Mutating a minibinder against a WKF domain-containing protein

The target was a WKF domain-containing protein from Ditrysia.

Target sequence: MMRHLRGRKRRRSHFQNKQRTKKGKKSIRQMKREKFLQRQAEEQAAAKDQLKSQCLSYLSQWKHDKQNWKFMKAKQVWLYKNKFSSTLLPDASWPLLLEYFESAKGNIRNMLLEDAHKVIKKMDEWTEAQSGKDKKEEEAEDSDTEESNKPDSTSYKRARDLIQCLEE

Starting binder sequence: MTIREFVDKVLMEYVDPNMNQEEMTEEVTRYYMAENPDADYDEVYETVDRLMKEDEEEAAEAAAQ

Predicted starting complex, target first:
């Protein structure tokens, strides 16, 4: 599908333009509203990226500039919610977050362990389900469905790290 | 479930991390009132606020060591 023949190929006819015109009975007022909504969405996306940067900086300061570091619950919540996301919490940042969680006190440790055990349980259940099936040809053809139920490899590794660090 | 465990659960599962501390306290209080309609809103709010401030103090002490 990396072809230059992707849907917008040169054979596009005026019929497709009519479909867009028919679909888009847009007044100037509607076009202004859509542009406003698009700008608003772009501002929200920028704010989301800024929050990610602030939370990763919060984590870095905890390790490398503790004298100026201050606990912020909202930042800890963000880190907790995104702990299994390699997109929002890059693999390069995971060892630092794991140290941060290991240092944490209170109920967050129990919640982290609970989340990690859920991931391990899902992996065990998936593995057990696979041992009851023919592993040869059917896996190759139904693997998308079964791979969808399998915990993501990042989540599994991070869950095991959490258990090893927090369950002493 | 203790109120401490309830607060942590709501914060970690339902609260938007863009919220400031006052907004987080209010949101947790609203969730508590939804499950405990006979509770006194102001008393719950004050308790949640105190617990969150205790968390801040505990974390600051841990980081200083």
């Amino acid at each position: 599908m990396m072809r230059h023949l992707r849907g917008r190929k040169r054979r596009r006819s005026h019929f497709q333009n009519k479909q867009r015109t028919k679909k888009g009975k847009k007044s100037i007022r509607q076009m202004k509203r859509e542009k406003f909504l698009q700008r608003q969405a772009e501002e929200q996306a920028a704010a989301k990226d800024q929050l990610k940067s602030q939370c990763l900086s919060y984590l870095s300061q905890w390790k490398h500039d503790k004298q100026n570091w201050k606990f912020m619950k909202a930042k800890q919540v963000w880190l907790y919610k995104n702990k299994f996301s390699s997109t929002l919490l890059p693999d390069a940042s995971w060892p630092l977050l794991l140290e941060y969680f290991e240092s944490a006190k209170g109920n967050i440790r129990n919640m982290l362990l609970e989340d990690a055990h859920k991931v391990i349980k899902k992996m065990d259940e998936w593995t057990e389900a696979q041992s009851g099936k023919d592993k040869k040809e059917e896996e190759a053809e139904d693997s998308d469905t079964e791979e969808s139920n399998k915990p993501d490899s990042t989540s599994y590794k991070r869950a095991r790290d959490l258990i090893q660090c927090l369950e002493e | 479930m203790t109120i401490r465990e309830f607060v942590d659960k709501v914060l970690m599962e339902y609260v938007d991390p863009n919220m400031n501390q006052e907004e987080m306290t209010e949101e947790v209080t609203r969730y508590y009132m939804a499950e405990n309609p006979d509770a006194d809103y102001d008393e719950v709010y004050e308790t949640v606020d105190r617990l969150m401030k205790e968390d801040e103090e505990e974390a600051a002490e841990a980081a200083a060591q």

All structures and binding effects described here were computed, and experiments might show something different.

Step 1. M52R, in the binder's third helix, was predicted to weaken binding greatly. Met52 had only grazed target Lys73, and the mutant could not be placed reliably on the target. Arginine would bring a positive charge near that lysine, so repulsion was a plausible cause. The starting design remained the running best.

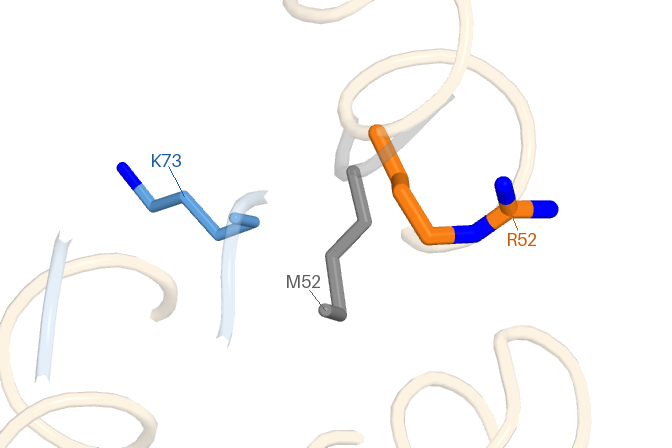
M52R beside target Lys73, with the old side chain in gray, the new one in orange and the target residue in blue. Here and below, any dashes link polar atoms that lie close in one sampled model; some don't hold up in repeat predictions, and the text doesn't count them.

Step 2. E13Y in the first helix and P17S in the following loop together had a strongly negative predicted effect, and both were dropped. Binder Glu13 had made marginal contact with target Lys81, while binder Pro17 had rested against target Trp78. No dependable complex emerged. Losing proline's rigid, nonpolar ring may have mattered, as may losing a negative charge near lysine, but the two could not be separated.

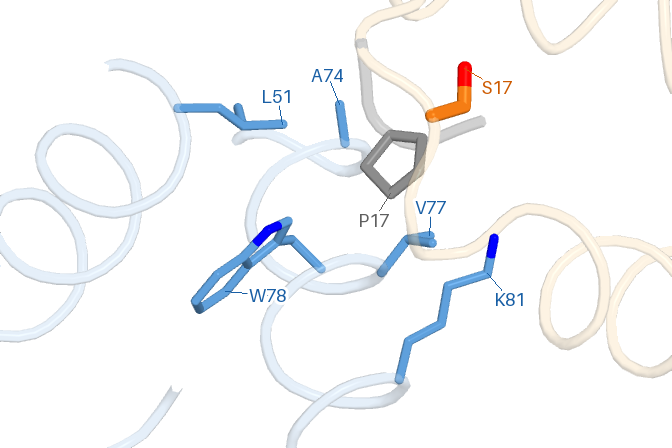
P17S overlaid on the earlier pose, near target Leu51, Trp78 and Lys81.

Step 3. With L11H, in the first helix, predicted binding was reduced. Binder Leu11 had lain against target Lys73, whose long hydrocarbon stem offers a surface for nonpolar side chains. The more polar histidine probably suited it less well, although the mutant's placement was uncertain. Leucine stayed.

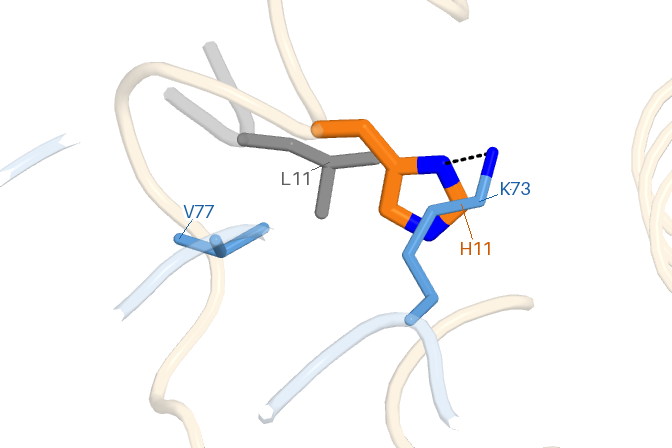
L11H with target Lys73 and Val77.

Step 4. M12N, at the next position, sharply reduced predicted binding and was discarded. Binder Met12 had reached a hydrophobic patch formed by target Val77, Tyr80, Ile108 and Met111. The new contacts could not be established, but asparagine's amide would probably be costly to bury among these side chains.

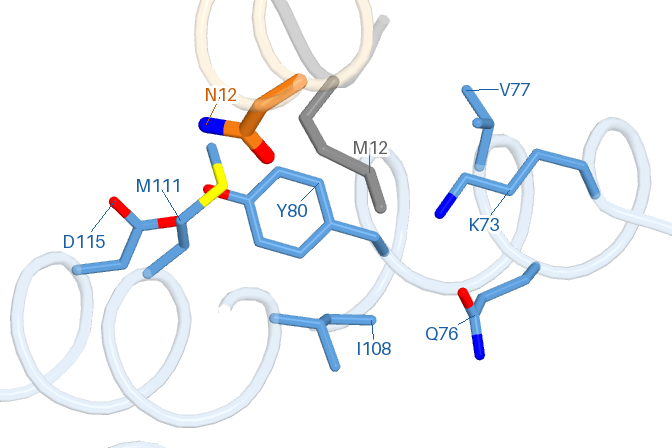
M12N superimposed on the earlier pose, with target Val77, Tyr80, Ile108 and Met111.

Step 5. For M24W, in the second helix, the predicted effect was negative. Binder Met24 had fitted against target Lys73 and Ala74. A broad, rigid indole may have been harder to accommodate than flexible methionine, though there was no trustworthy complex to confirm this. The running best did not change.

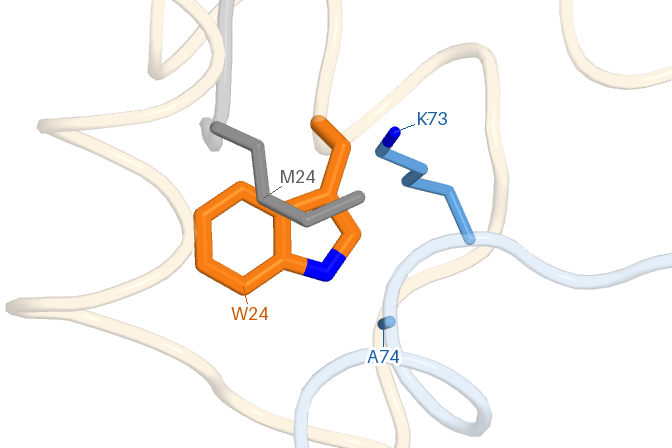
M24W next to target Lys73 and Ala74.

Step 6. The loop mutation V15R was predicted to weaken binding severely and was not kept. Binder Val15 had only brushed target Val77 and Lys81, and the mutant's binding mode was unresolved. Arginine might have crowded the surface or been repelled by the lysine; a residue with little contact need not have room to grow.

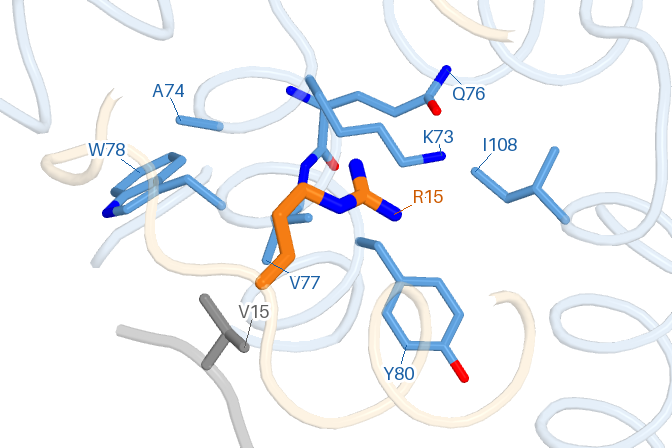
V15R laid onto the earlier pose, among target Ala74, Val77, Trp78 and Tyr80.

Step 7. When L11K and D55W were made together, predicted binding fell steeply. Both original binder residues had engaged target Lys73, Leu11 by packing and Asp55, from the third helix, by a salt bridge. The variant had no reliable placement and was set aside. Adding a positive charge while removing a negative one probably made the lysine's surroundings less hospitable, but neither mutation could be blamed alone.

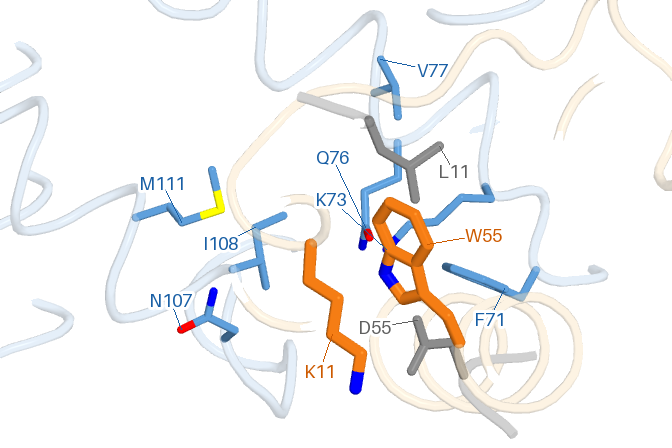
L11K and D55W overlaid on the earlier pose, with target Phe71, Lys73 and Val77.

Step 8. D55A had a large negative predicted effect. Alanine removed the carboxylate that had paired with target Lys73, and no convincing complex remained. Because alanine is small and favors helices, the lost salt bridge was a likelier explanation than crowding or a damaged fold. The binder kept Asp55.

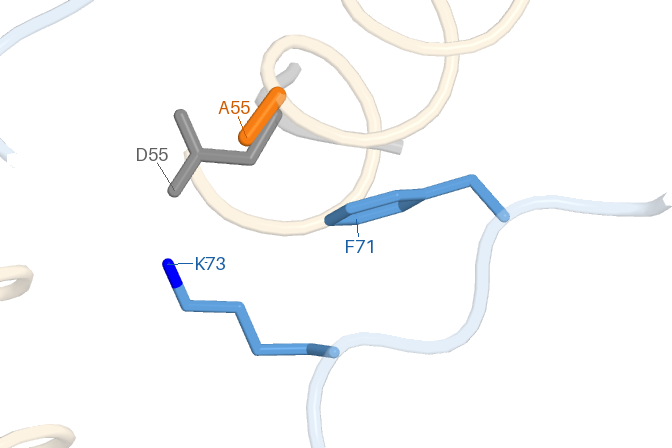
D55A near target Phe71 and Lys73.

Step 9. M12A combined with N18D was predicted to strengthen binding. Binder Ala12 kept contact with target Tyr80 but gave up Val77, Ile108 and Met111. In the binder's loop, Asp18 settled against target Leu51, which the asparagine had scarcely reached. Binder Val15 and Pro17 also gained packing with target Val77 and Cys55, respectively. A smaller residue 12 may have let the loop sit closer, but the credit belonged to the pair, and both entered the running best.

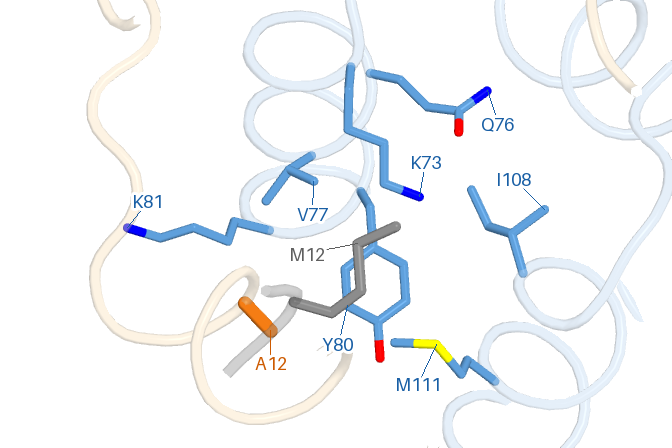
M12A facing target Val77, Tyr80, Ile108 and Met111.

Step 10. D8Y and E13Q, both in the first helix, greatly reduced predicted binding and were rejected. Binder Asp8 had hydrogen-bonded to target Asn107 and lain against Met111, whereas binder Glu13 had only skimmed target Lys81. The variant's contacts were uncertain. Disrupting the hydrogen bond or removing negative charge opposite a lysine-rich surface could each have contributed.

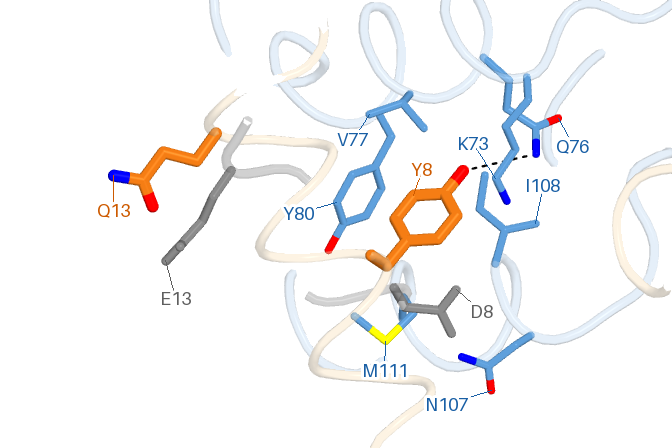
D8Y and E13Q with target Lys73, Tyr80, Asn107 and Met111.

Step 11. The predicted effect of D55P was strongly negative. The binder again lost the charge that paired with target Lys73, and again could not be positioned with confidence. Proline may also have distorted the third helix, although step 8 suggested that losing aspartate was damaging enough. The running best stood.

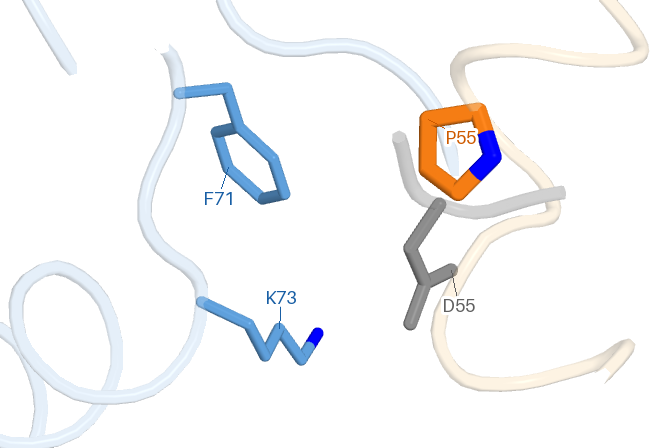
D55P superimposed on the earlier pose, beside target Phe71 and Lys73.

Step 12. With A59N, in the third helix, predicted binding improved. Binder Asn59 preserved alanine's contact with target Phe71, reached target Lys105 and hydrogen-bonded to its backbone. Elsewhere, binder Met52 gained packing with target Lys73, and binder Arg4 no longer sat close to that like charge. The short amide probably helped by finding a polar partner without sacrificing the existing contact. A59N joined the running best.

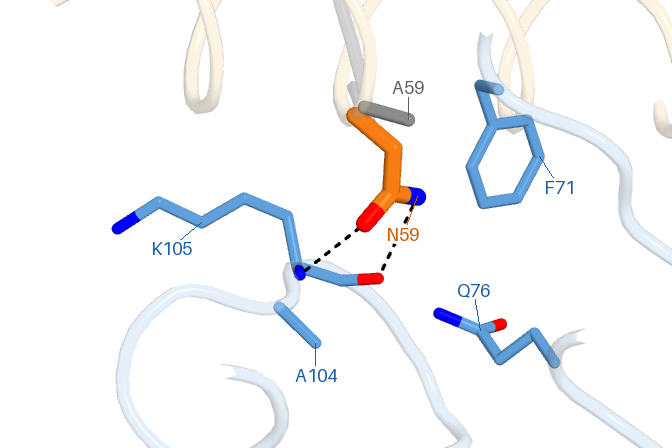
A59N among target Phe71, Gln76, Ala104 and Lys105.

Step 13. N59Y was predicted to weaken binding substantially. Binder Tyr59 contacted target Trp69, Phe71 and Ala104 and hydrogen-bonded to Gln76, while binder Asp55 gained contact with target Phe71. However, the interactions with target Lys105 disappeared, as did the packing of binder Met52 against target Lys73. The ring's new contacts apparently could not compensate for those lost, so asparagine was retained.

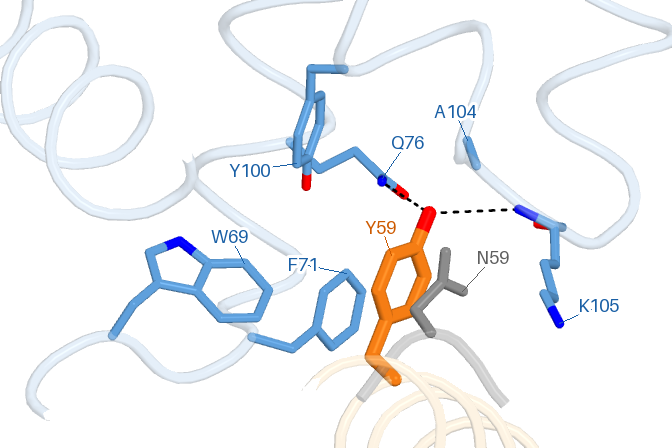
N59Y with target Trp69, Phe71, Gln76, Ala104 and Lys105.

Step 14. M52R, now made on the updated running best, once more had a strongly negative predicted effect. Binder Met52 had leaned on target Lys73, but arginine found no lasting partner. The hydrogen bond from binder Asp8 to target Asn107 was lost, along with the contact between binder Pro17 and target Cys55. Repulsion near the lysine may therefore have unsettled the wider interface. Methionine stayed.

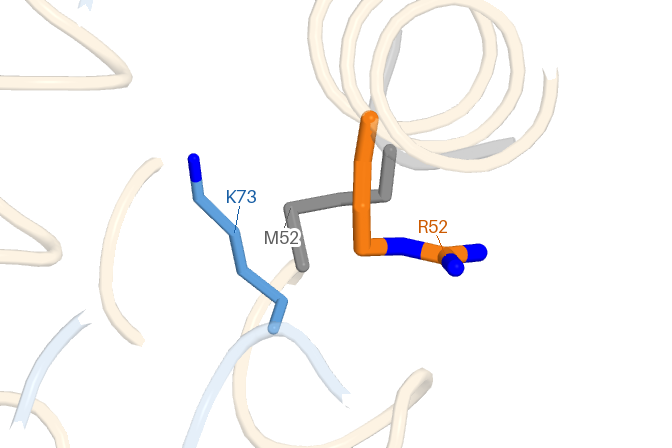
M52R and target Lys73.

Step 15. A62L, near the end of the third helix, reduced predicted binding and was dropped. Binder Ala62 had sat against target Lys105, whereas leucine met target Ser103. The larger side chain seemed to have exchanged a snug fit for a less suitable polar neighbor.

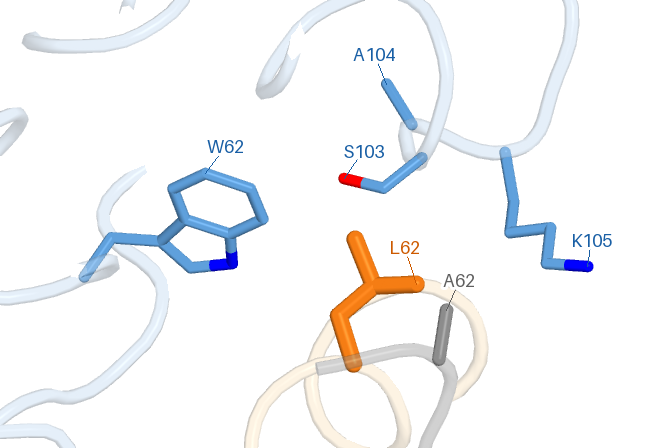
A62L near target Trp62, Ser103, Ala104 and Lys105.

Step 16. E5Q, in the first helix, left predicted binding essentially unchanged. Binder Glu5 had only just reached target Asn107, and glutamine made no persistent contact; binder Asp55 gained packing with target Lys73. The charge at this peripheral position appeared to matter little, and the mutation was not carried forward.

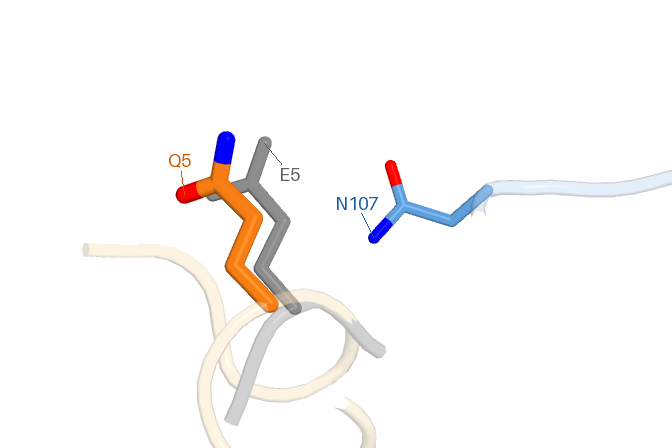
E5Q beside target Asn107.

Step 17. For A12L, the predicted effect was negative. Binder Leu12 kept contact with target Tyr80, added Met111 and formed a backbone hydrogen bond to target Lys81. Binder Asp55 gained packing with target Lys73, but binder Asp8 lost its packing with target Asn107. These contacts did not clearly explain the result, though extra bulk may have shifted the first helix. The running best kept alanine.

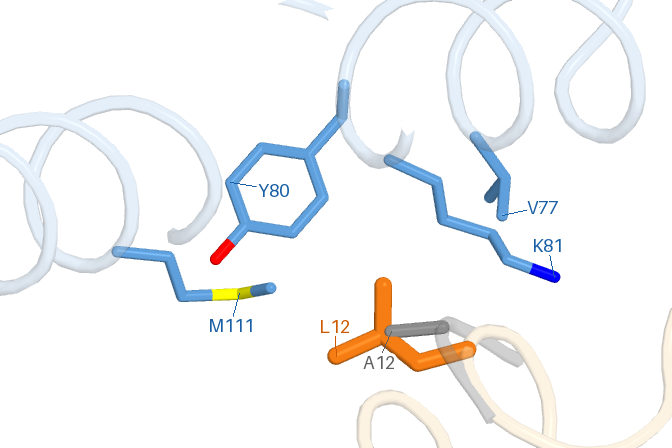
A12L facing target Val77, Tyr80, Lys81 and Met111.

Step 18. E5Q together with M24L was predicted to weaken binding, and neither was adopted. Binder Gln5 again lacked a stable contact, while binder Leu24 met target Lys73 and Ala74 as methionine had. Target Lys73 also gained a backbone hydrogen bond with binder Gln21 and packing with binder Asp55. Since E5Q alone had been neutral, M24L was the likely cause, although the contacts did not show why.

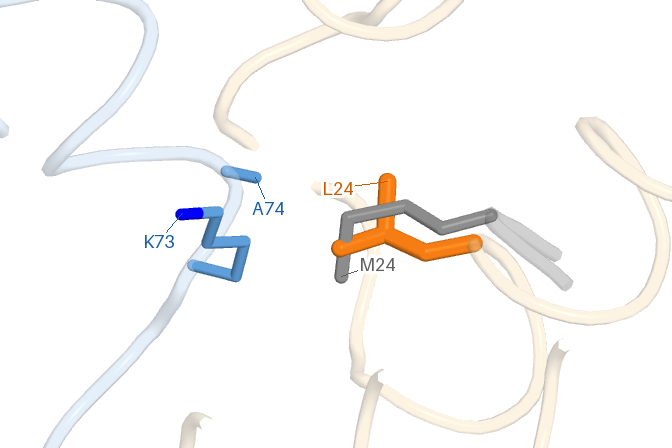
M24L next to target Lys73 and Ala74.

Step 19. V15A improved predicted binding and became part of the running best. In the binder's loop, Val15 had lightly touched target Ala74 and Lys81, and alanine made similarly faint contact with target Val77 and Lys81. These contacts left the gain unexplained, but together with V15R the result suggested a preference for a small side chain.

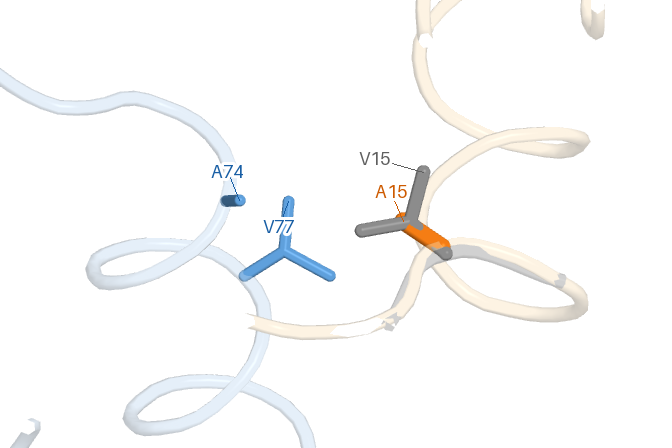
V15A with target Ala74 and Val77.

The best design overall carried M12A, V15A, N18D and A59N. Its interface was modelled with confidence, and its predicted binding was much improved over the start.

Final binder sequence: MTIREFVDKVLAEYADPDMNQEEMTEEVTRYYMAENPDADYDEVYETVDRLMKEDEEENAEAAAQ

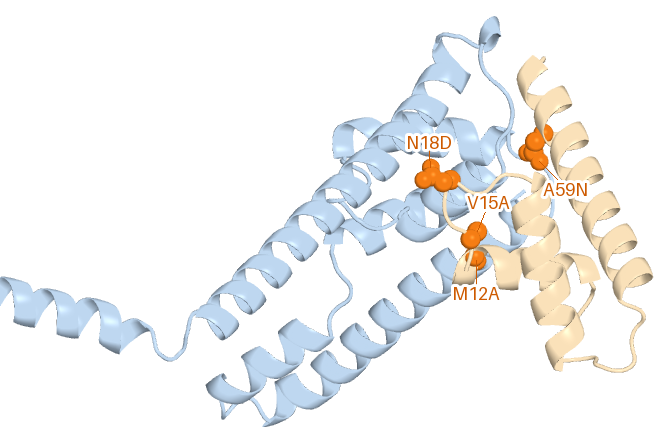
The final complex, with the target in pale blue, the binder in pale orange and side chains that differ from the start as orange spheres.

Above all, the predictions favored a binder that surrounded target Lys73 with both acidic and nonpolar side chains. In the final model, binder Asp8 and Asp55 formed salt bridges to it, while Leu11, Met24 and Met52 packed around it. Binder Asp8 also hydrogen-bonded to target Asn107. Binder Arg4 was again close to the lysine, a possible repulsion that no step tested.

Beyond that center, the predictions favored compact residues. Binder Ala12 met target Tyr80, and the loop carried Ala15 and Asp18, the latter tested only alongside M12A. Binder Pro17 lay against target Leu51, Cys55 and Trp78, with a backbone hydrogen bond to Lys75. On the third helix, binder Glu56 and Asn59 covered target Phe71, and the asparagine's short amide bonded to the backbone of target Lys105. Binder Ala62 and Ala63 fitted against target Lys105 and Trp69, respectively.

The changes to avoid, according to the predictions, were removing the binder's aspartate at 55, placing arginine at 15 or 52, making 11 or 12 polar, exchanging methionine at 24 for a less flexible side chain, and adding bulk at 12, 59 or 62, even where it created new contacts.